# Nanobody changes against a Symbiobacterium thermophilum cupin

The starting design was a 120-residue nanobody that sat against the strands and adjoining loops of a cupin type-2 domain-containing protein from Symbiobacterium thermophilum, using all three CDR loops and part of its framework. All complexes were modelled, and the binding outcomes were predicted from them rather than measured.

Target sequence: MQVQLIRSPKPTADGVSVEMIHSCQDMRVLLIQLSPGGEVPLATSSSSVSLQVVSGRCELVAGCEWVAAAAGTIWFYPPGEPFGVRATGEPATVLATYAPRP

Starting nanobody: QVQLQESGGGLVQAGGSLRLSCAASGSDFKTNVTDWDRQAPGKQRELVATIDSYGNTFYADSVKGRFTISRDNAKNTVYLQMNSLKPEDTAVYYCNALVSIKSTFLPAYWGQGTQVTVSS

Predicted structure:
């Protein structure tokens, strides 16, 4: 059993930071921190992916569209389904989980 | 485009050591998450070790305490120091990385692989 503390978001000059919270063969967990204008562009994975909005507001992908998402939501993407995350007006923190690791 | 090249494999006696390198080349990029995987004949590819740009590391249980992953940002190279090698470590070792240019991430790339053979 392991415990990880999710640290408070820090501003990033590059708009996006990605930190690995956990990784093993069966899963990977990434903490994504976005400043306004930051983007993780559209991608697919052979893994199942969840994106949990931990704080702030951002846009996530639904089908072919970017859709507003706020803290308290979690989104699930089966293998091959496009996903992405971007911040427009305020910073956001998103926890991405892959099963298995990508 | 970013290219990855593994090197450092070879034949070694059990109990010995090898250091693998995963060198990334290209212009104006940073590597973020870099994985070392391995695949033995007749087995599935498995994660051995991984490191991110903050220095966070994770290891498979089978290699903890024996292998160390590290990075040299100036050389865009990630290393896997393999100590106390066992015949069960025999495999082709691959590196793979998520790379970024500013706010844009590029797809992960698999290297060509380097053979490690540990004789008893």
């Amino acid at each position: 059993m392991q415990v990880q503390l999710i640290r408070s978001p820090k501003p990033t000059a590059d708009g996006v930071s990605v930190e690995m919270i956990h990784s093993c063969q069966d899963m990977r967990v990434l903490l994504i921190q976005l400043s306004p204008g930051g983007e993780v562009p559209l991608a697919t994975s052979s893994s199942s992916v969840s994106l949990q909005v931990v704080s702030g507001r951002c846009e996530l992908v639904a089908g072919c569209e970017w859709v507003a998402a706020a803290a308290g939501t979690i989104w699930f993407y089966p293998p091959g389904e496009p996903f992405g995350v971007r911040a427009t007006g305020e910073p956001a923190t998103v926890l991405a989980t892959y099963a298995p690791r990508p | 485009q970013v290219q990855l090249q593994e090197s450092g494999g070879g034949l070694v006696q059990a109990g010995g050591s090898l250091r693998l390198s995963c060198a990334a080349s290209g212009s104006d990029f940073k590597t973020n998450v870099t994985d070392w995987d391995r695949q033995a004949p007749g087995k599935q590819r498995e994660l051995v070790a991984t490191i991110d740009s903050y220095g966070n590391t994770f290891y498979a249980d089978s290699v903890k305490g024996r292998f160390t992953i590290s990075r040299d940002n100036a050389k865009n190279t990630v290393y896997l120091q393999m100590n106390s090698l066992k015949p069960e470590d025999t495999a082709v070792y691959y590196c793979n990385a998520l790379v970024s240019i500013k706010s844009t991430f590029l797809p992960a790339y698999w290297g060509q692989g380097t053979q490690v053979t540990v004789s008893s």

Numbering runs sequentially along each chain, without an antibody scheme. The binder's Asp35 in CDR1 formed salt bridges with target Arg28 and Arg101, while framework Asp37 also paired with that Arg101. Binder Lys30 paired with target Asp14. CDR2 lay along the target strand from Glu19 to Ser23, and Phe105 in CDR3 rested on target Val16, Val18 and Val40. This design was the first template, the running best against which a mutant was compared.

## F58I

Mutant F58I behaved as a severely compromised binder in the prediction. Phe58 in CDR2 had covered target Met20, Ile21, His22 and Ser23. Isoleucine no longer reached Ile21, and binder Thr50 lost its hydrogen bond to target Arg28. The smaller, branched side chain probably fitted this stretch of strand less well than the flat ring.

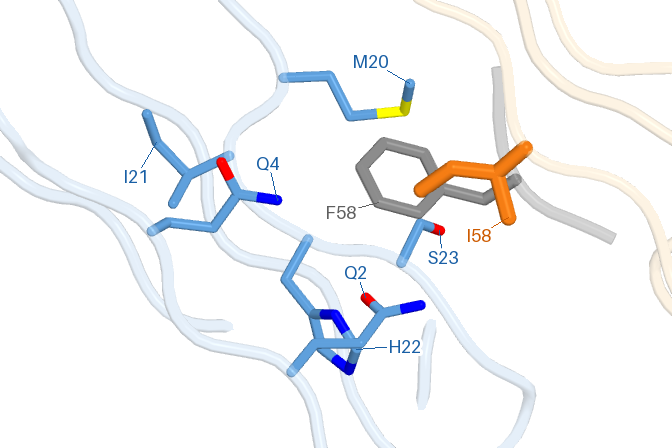
F58I beside target Met20 to Ser23, with the old side chain gray, the new one orange and target residues blue. The close-ups each come from a single predicted structure, whose polar contacts are dashed; the discussion ignores those that don't recur across predictions.

## V33E/T50L/F58L

V33E/T50L/F58L was computed to be highly unfavorable for binding. No reliable pose emerged, so the new contacts could not be read. Leucine could not supply the hydroxyl through which binder Thr50 had bonded to target Arg28, but the new charge in CDR1 or the missing ring at position 58 may also have mattered.

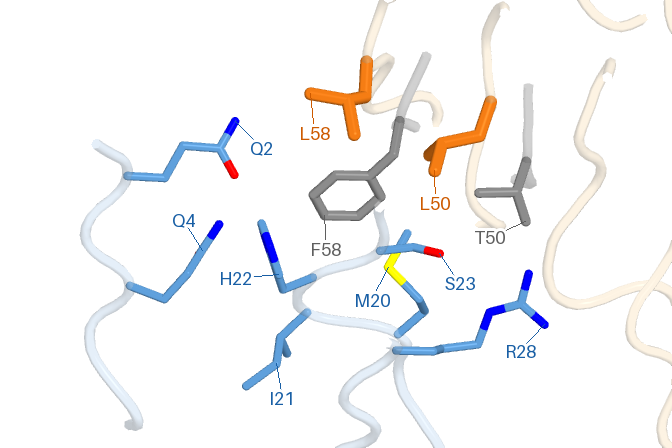
T50L and F58L with target Met20 to Ser23 and Arg28.

## Y54N/S103E/F105T

Y54N/S103E/F105T in the binder was expected to lower affinity for the target sharply. Tyr54 had leaned on target Glu19 and Phe105 on the three target valines, whereas their small polar replacements only grazed the surface. Binder Glu103 lacked serine's hydrogen bond to the backbone of target Asp14, and binder Asn56 released target Glu19. Lost aromatic packing was a plausible cause, though it was not isolated.

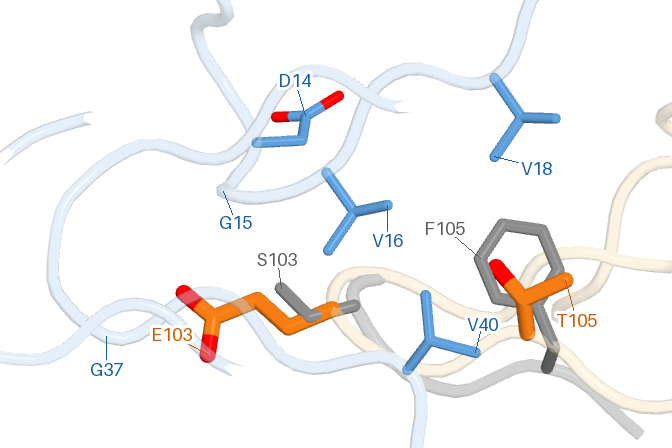
S103E and F105T near target Asp14, Val16, Val18 and Val40.

## V33I

V33I on the target: a probable improvement in modelled binding. Valine in CDR1 had only brushed target Met20 and Arg28, while isoleucine, one carbon larger, settled against Met20. The extra reach likely improved hydrophobic contact without disturbing the polar pairs nearby. This mutant became the template.

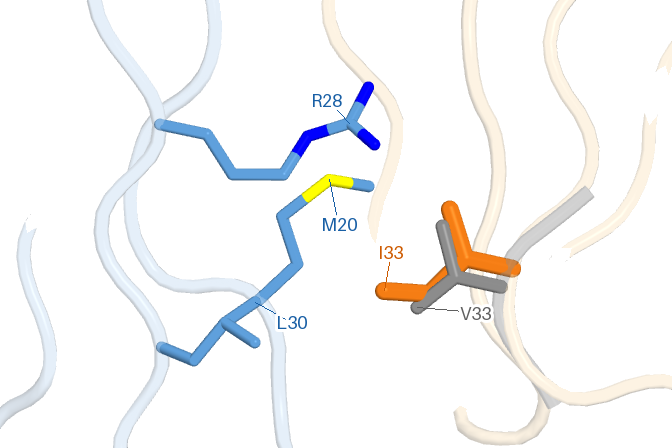
V33I with target Met20, Arg28 and Leu30.

## D52G/S103A/F105Y

Mutant D52G/S103A/F105Y was modelled as a much weaker binder. Glycine removed the hydrogen bond from binder Asp52 to the backbone of target Met20. Nearby, binder Thr50 switched from target Arg28 to Ser23, and binder Asn56 lost its bond to target Glu19. In CDR3, Ala103 met target Asp14 and Tyr105 lay on target Val16 and Val18, so the visible losses were mainly in CDR2, although blame could not be assigned to one change.

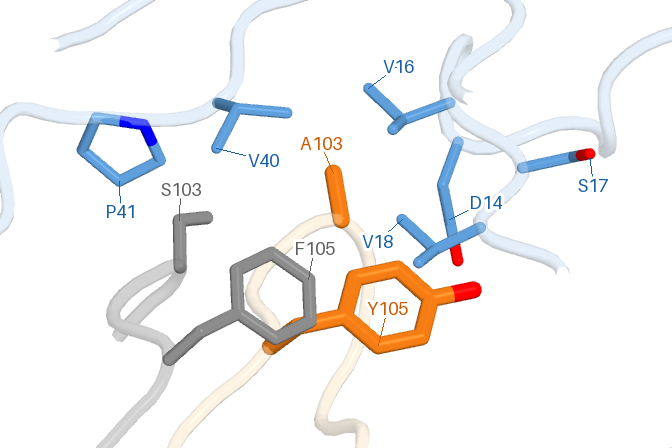
S103A and F105Y near target Asp14, Val16, Val18 and Pro41.

## Y54W/F58E/I101T

Y54W/F58E/I101T was predicted to be favorable for binding. Binder Trp54 kept the contact with target Glu19, extended to Lys10 and Pro11, and hydrogen bonded to the Val18 backbone. Binder Glu58 traded broad packing for a hydrogen bond and contact with target His22, while position 101 had no lasting contact before or after.

Binder Ile33 also moved from target Met20 to Arg28 and Leu30, and binder Thr50 lost its bond to Arg28. The new polar contacts may have outweighed that loss. All three changes were carried forward.

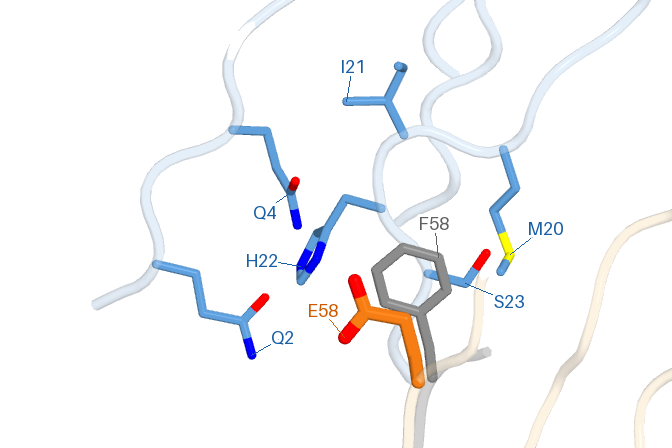
F58E with target Gln2, Gln4 and Met20 to Ser23.

## F29R/T57I/P107E

F29R/T57I/P107E in the binder was expected to raise affinity for the target. Direct contacts did not explain it: positions 29 and 107 had no stable target partner, and Ile57 skimmed target Met20 just as threonine had.

Elsewhere, binder Thr50 regained its bond to target Arg28, and binder Phe105 added target Pro41 and Phe83. Binder Ile33 and Leu98 lost packing against target Leu30 and Arg28, respectively. An indirect effect on loop shape was possible. The triple mutant became the template.

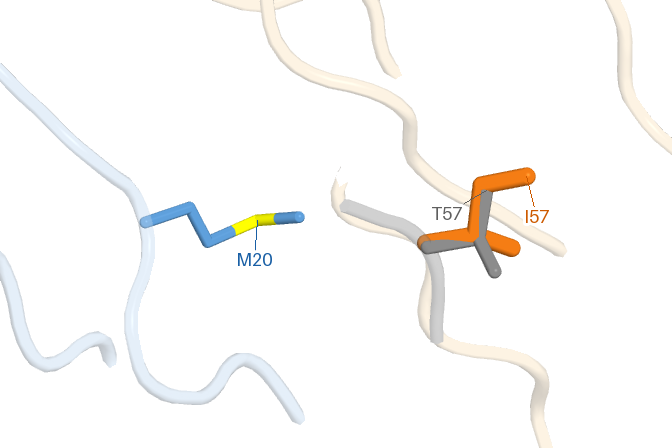
T57I beside target Met20.

## I51F/S103D/F105S

I51F/S103D/F105S on the target: a probable large impairment of predicted binding. Binder Phe105 had nestled among target Val18, Ile32, Val40, Pro41, Ala43 and Phe83. Serine held none of these, binder Asp103 found no steady partner, and the nanobody shifted its pose. Position 51 remained at the margin of target Met20. Vacating the hydrophobic patch was a likely contributor.

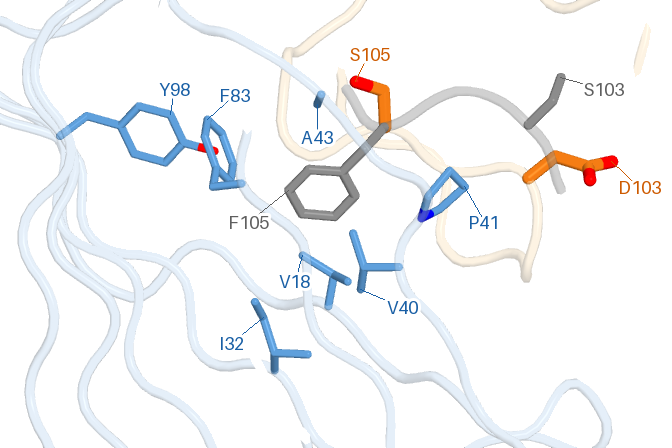
S103D and F105S with target Val18, Ile32, Val40, Pro41, Ala43 and Phe83.

## W54Y

Mutant W54Y behaved in the model as a binder roughly equivalent to the template. Tyrosine retained packing against target Glu19 but gave up Lys10 and the Val18 backbone bond. Those extra contacts thus seemed dispensable here, which cautioned against crediting tryptophan for the earlier gain from Y54W/F58E/I101T. The template kept Trp54.

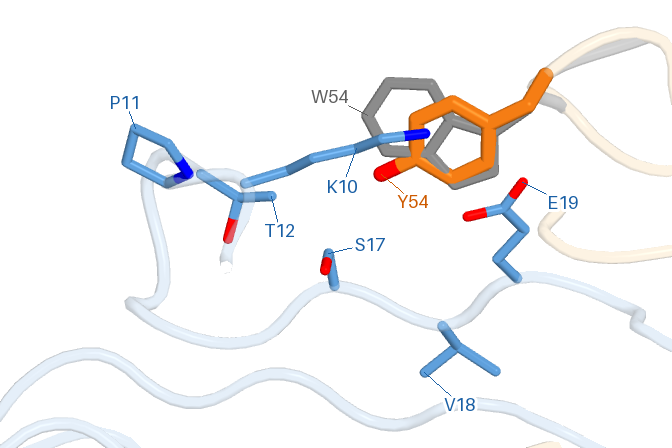
W54Y near target Lys10, Pro11, Val18 and Glu19.

## E58Q/K102M/S103I

E58Q/K102M/S103I was unfavorable for predicted binding. Binder Gln58 preserved glutamate's hydrogen bonds to target Gln2 and His22, and both CDR3 positions still only grazed target Pro41. Binder Thr50 lost its bond to target Arg28. The removal of two charges may have mattered, but contacts at the changed positions did not account for the decline.

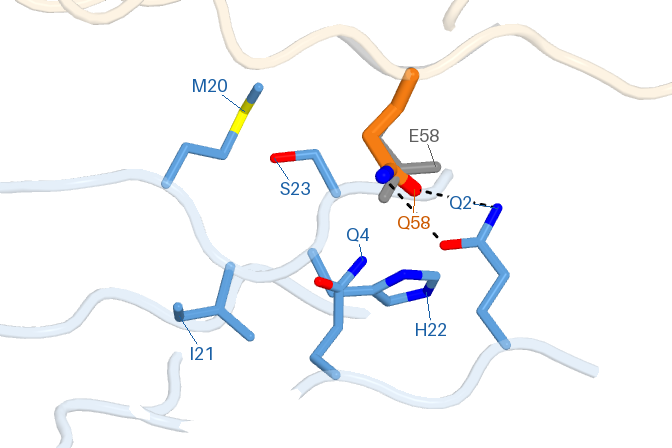
E58Q with target Gln2, His22 and Ser23.

## I51W/T104A/F105L

I51W/T104A/F105L in the binder was expected to reduce affinity greatly. Leu105 kept only a faint contact with target Ala43, suggesting that hydrophobicity alone could not replace the ring. Binder Trp51 and Ala104 offered little or no contact, and hydrogen bonds from binder Thr50 to target Arg28 and from binder Glu58 to target Gln2 disappeared. Binder Leu106 moved onto target Val18, apparently without making up the difference.

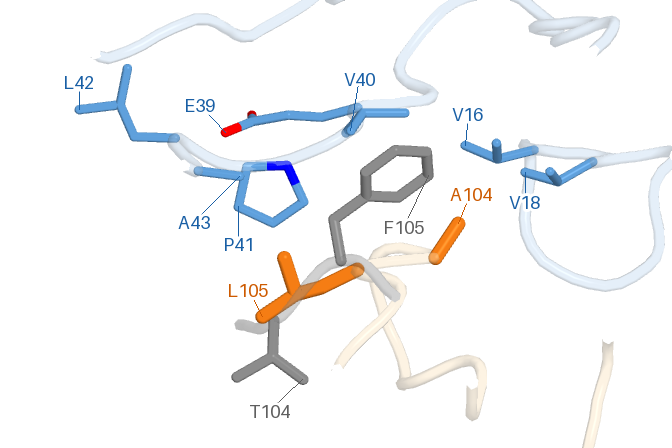
T104A and F105L near target Val18, Val40, Pro41 and Ala43.

## T50H/S103Y/T104A

T50H/S103Y/T104A on the target: a probable severe impairment of computed binding. The model could not place this mutant with confidence. Binder Thr50 had touched target Met20 and bonded to Arg28, while the two CDR3 residues had been peripheral. Histidine, like leucine earlier, may have been too bulky at position 50, although neither was tried alone.

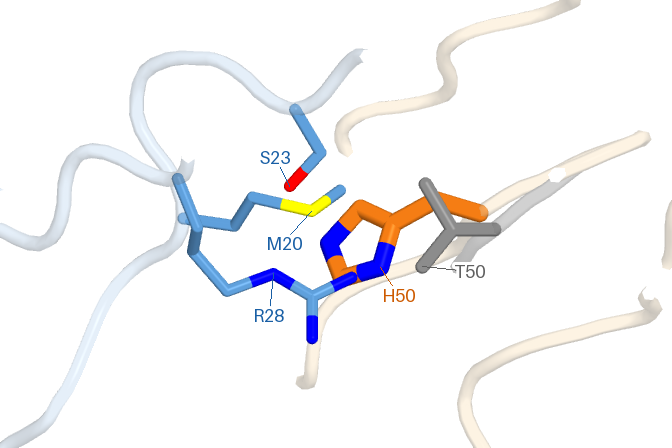
T50H laid onto the template's pose, with target Met20, Ser23 and Arg28.

## S103G/T104P/L106F

Mutant S103G/T104P/L106F came out as a heavily compromised binder in the model. Positions 103 and 104 stayed at the fringe of target Pro41, and Phe106 lost leucine's light contact with target Leu30 and Tyr98. Binder Phe105 came off target Val18, and binder Thr50 released target Arg28. Glycine and proline alter backbone preferences, so they may have reshaped the loop presenting Phe105.

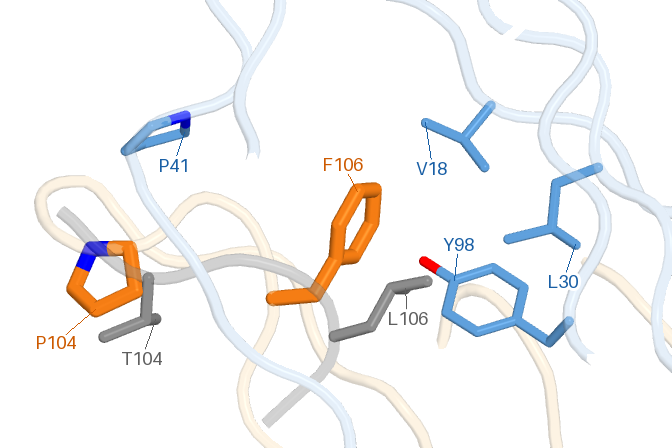
T104P and L106F with target Val18, Leu30, Pro41 and Tyr98.

## D52E

D52E was predicted to be strongly unfavorable for binding. Glutamate still lay against target Met20 but no longer hydrogen bonded to its backbone, which binder Asn56 now engaged. Binder Thr50 and Glu58 lost their bonds to target Arg28 and Gln2, respectively, and binder Trp54 left target Glu19. Since the charge was unchanged, one extra methylene seemed enough to upset the fit of CDR2.

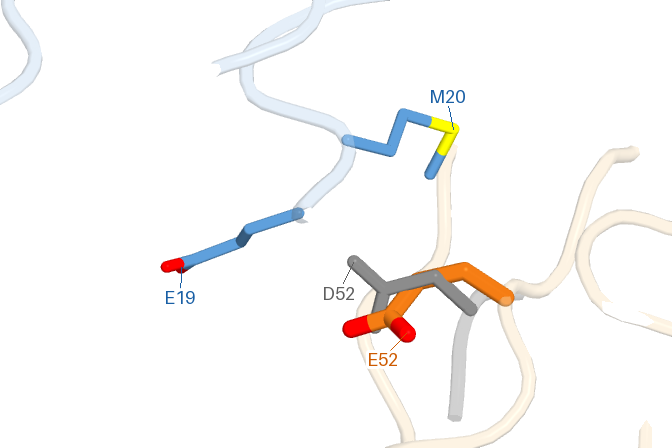
D52E beside target Glu19 and Met20.

## D35S

D35S in the binder was expected to lower affinity for the target steeply. Aspartate's salt bridges to target Arg28 and Arg101 gave way to a hydrogen bond with Arg28 alone, and binder Thr50 lost its own bond to that arginine. A neutral hydroxyl was presumably a poor substitute for a carboxylate between two positive charges.

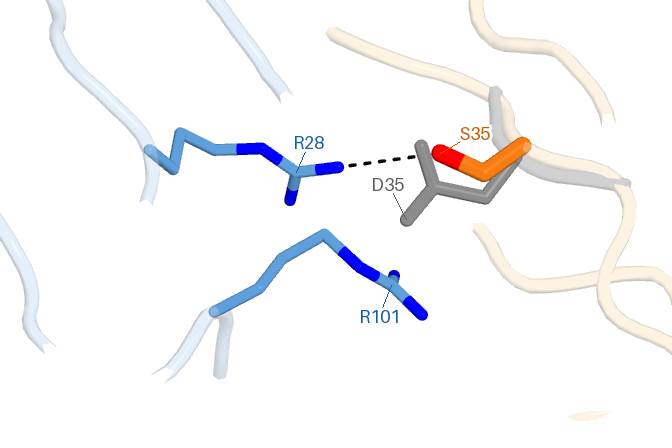
D35S with target Arg28 and Arg101.

## I33Q/E58R/T101M

I33Q/E58R/T101M on the target: a probable major loss of modelled binding. No dependable pose was available to explain it. In the template, Ile33 had rested on target Arg28, Glu58 had bonded to target Gln2 and His22, and Thr101 had scarcely met target Pro41. Added polarity at 33 and charge reversal at 58 were both candidate causes.

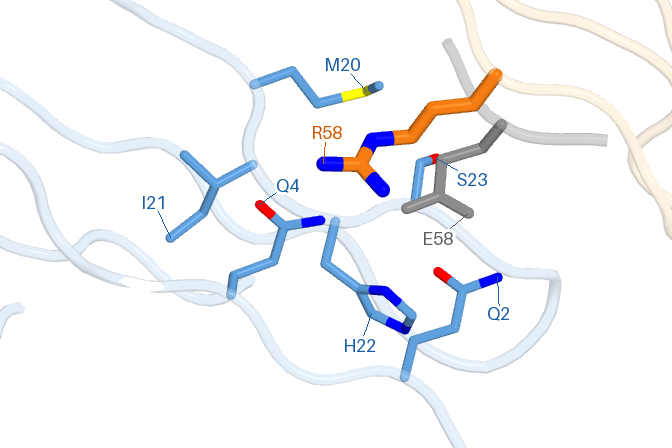
E58R near target Gln2, His22 and Ser23.

## L106F

Mutant L106F behaved as a compromised binder in the prediction. Leucine had only brushed target Leu30 and Tyr98, whereas phenylalanine pressed against Val18 and Leu30. Binder Ile33 gained target Met20, but binder Thr50 lost its bond to target Arg28. The ring may have bought local packing at the expense of the surrounding fit. The decline was smaller than with S103G/T104P/L106F, implying that the other two changes had added harm.

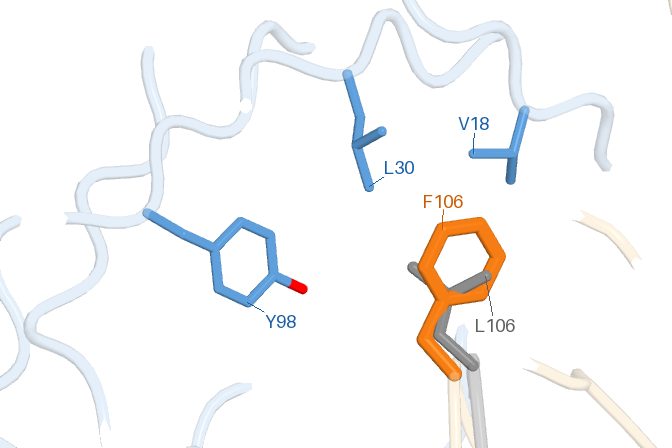
L106F with target Val18, Leu30 and Tyr98.

## F29R/V33I/Y54W/T57I/F58E/I101T/P107E

The best design overall combined V33I, Y54W/F58E/I101T and F29R/T57I/P107E. It was predicted to bind far better than the starting nanobody, and its interface was modelled with confidence.

Final nanobody: QVQLQESGGGLVQAGGSLRLSCAASGSDRKTNITDWDRQAPGKQRELVATIDSWGNIEYADSVKGRFTISRDNAKNTVYLQMNSLKPEDTAVYYCNALVSTKSTFLEAYWGQGTQVTVSS

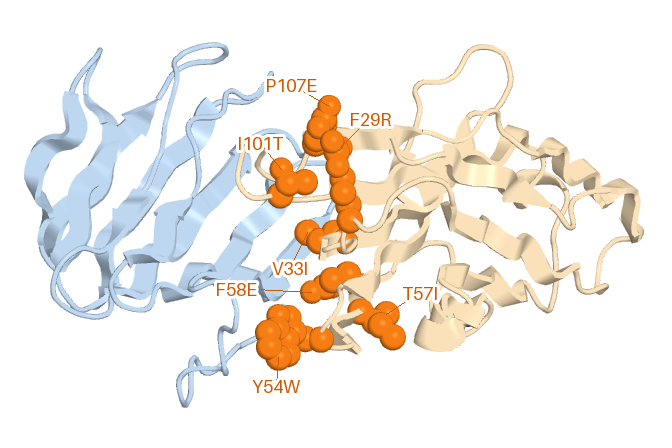
The whole final complex, with the target pale blue, the binder pale orange and side chains that differ from the start as orange spheres.

## What the target wanted from a binder

The predictions favored acidic binder residues facing target Arg28 and Arg101, with Asp35 bridging both and Asp37 supporting it. Framework Arg45 and Leu47 added backbone hydrogen bonds to target Gln25. Along target Glu19 to Ser23, the preferred CDR2 carried a small hydroxyl-bearing Thr50, a short Asp52 and a hydrogen-bonding Asn56. Either tryptophan or tyrosine served at 54. Binder Glu58 appeared to suit target Gln2 and His22, though its benefit was never isolated.

For nonpolar packing, the predictions favored isoleucine over valine at binder position 33, and Phe105 on the target patch around Val18, Val40 and Phe83. Every mutant that replaced Phe105 fared far worse, always alongside other changes. Many weaker mutants lost the bond from binder Thr50 to target Arg28, but so did an improved one, making its loss only a warning sign. In the binder, the predictions argued most directly against neutralizing Asp35, lengthening Asp52 or enlarging Leu106, and more tentatively against bulk at 50, a positive charge at 58, or glycine and proline just before Phe105.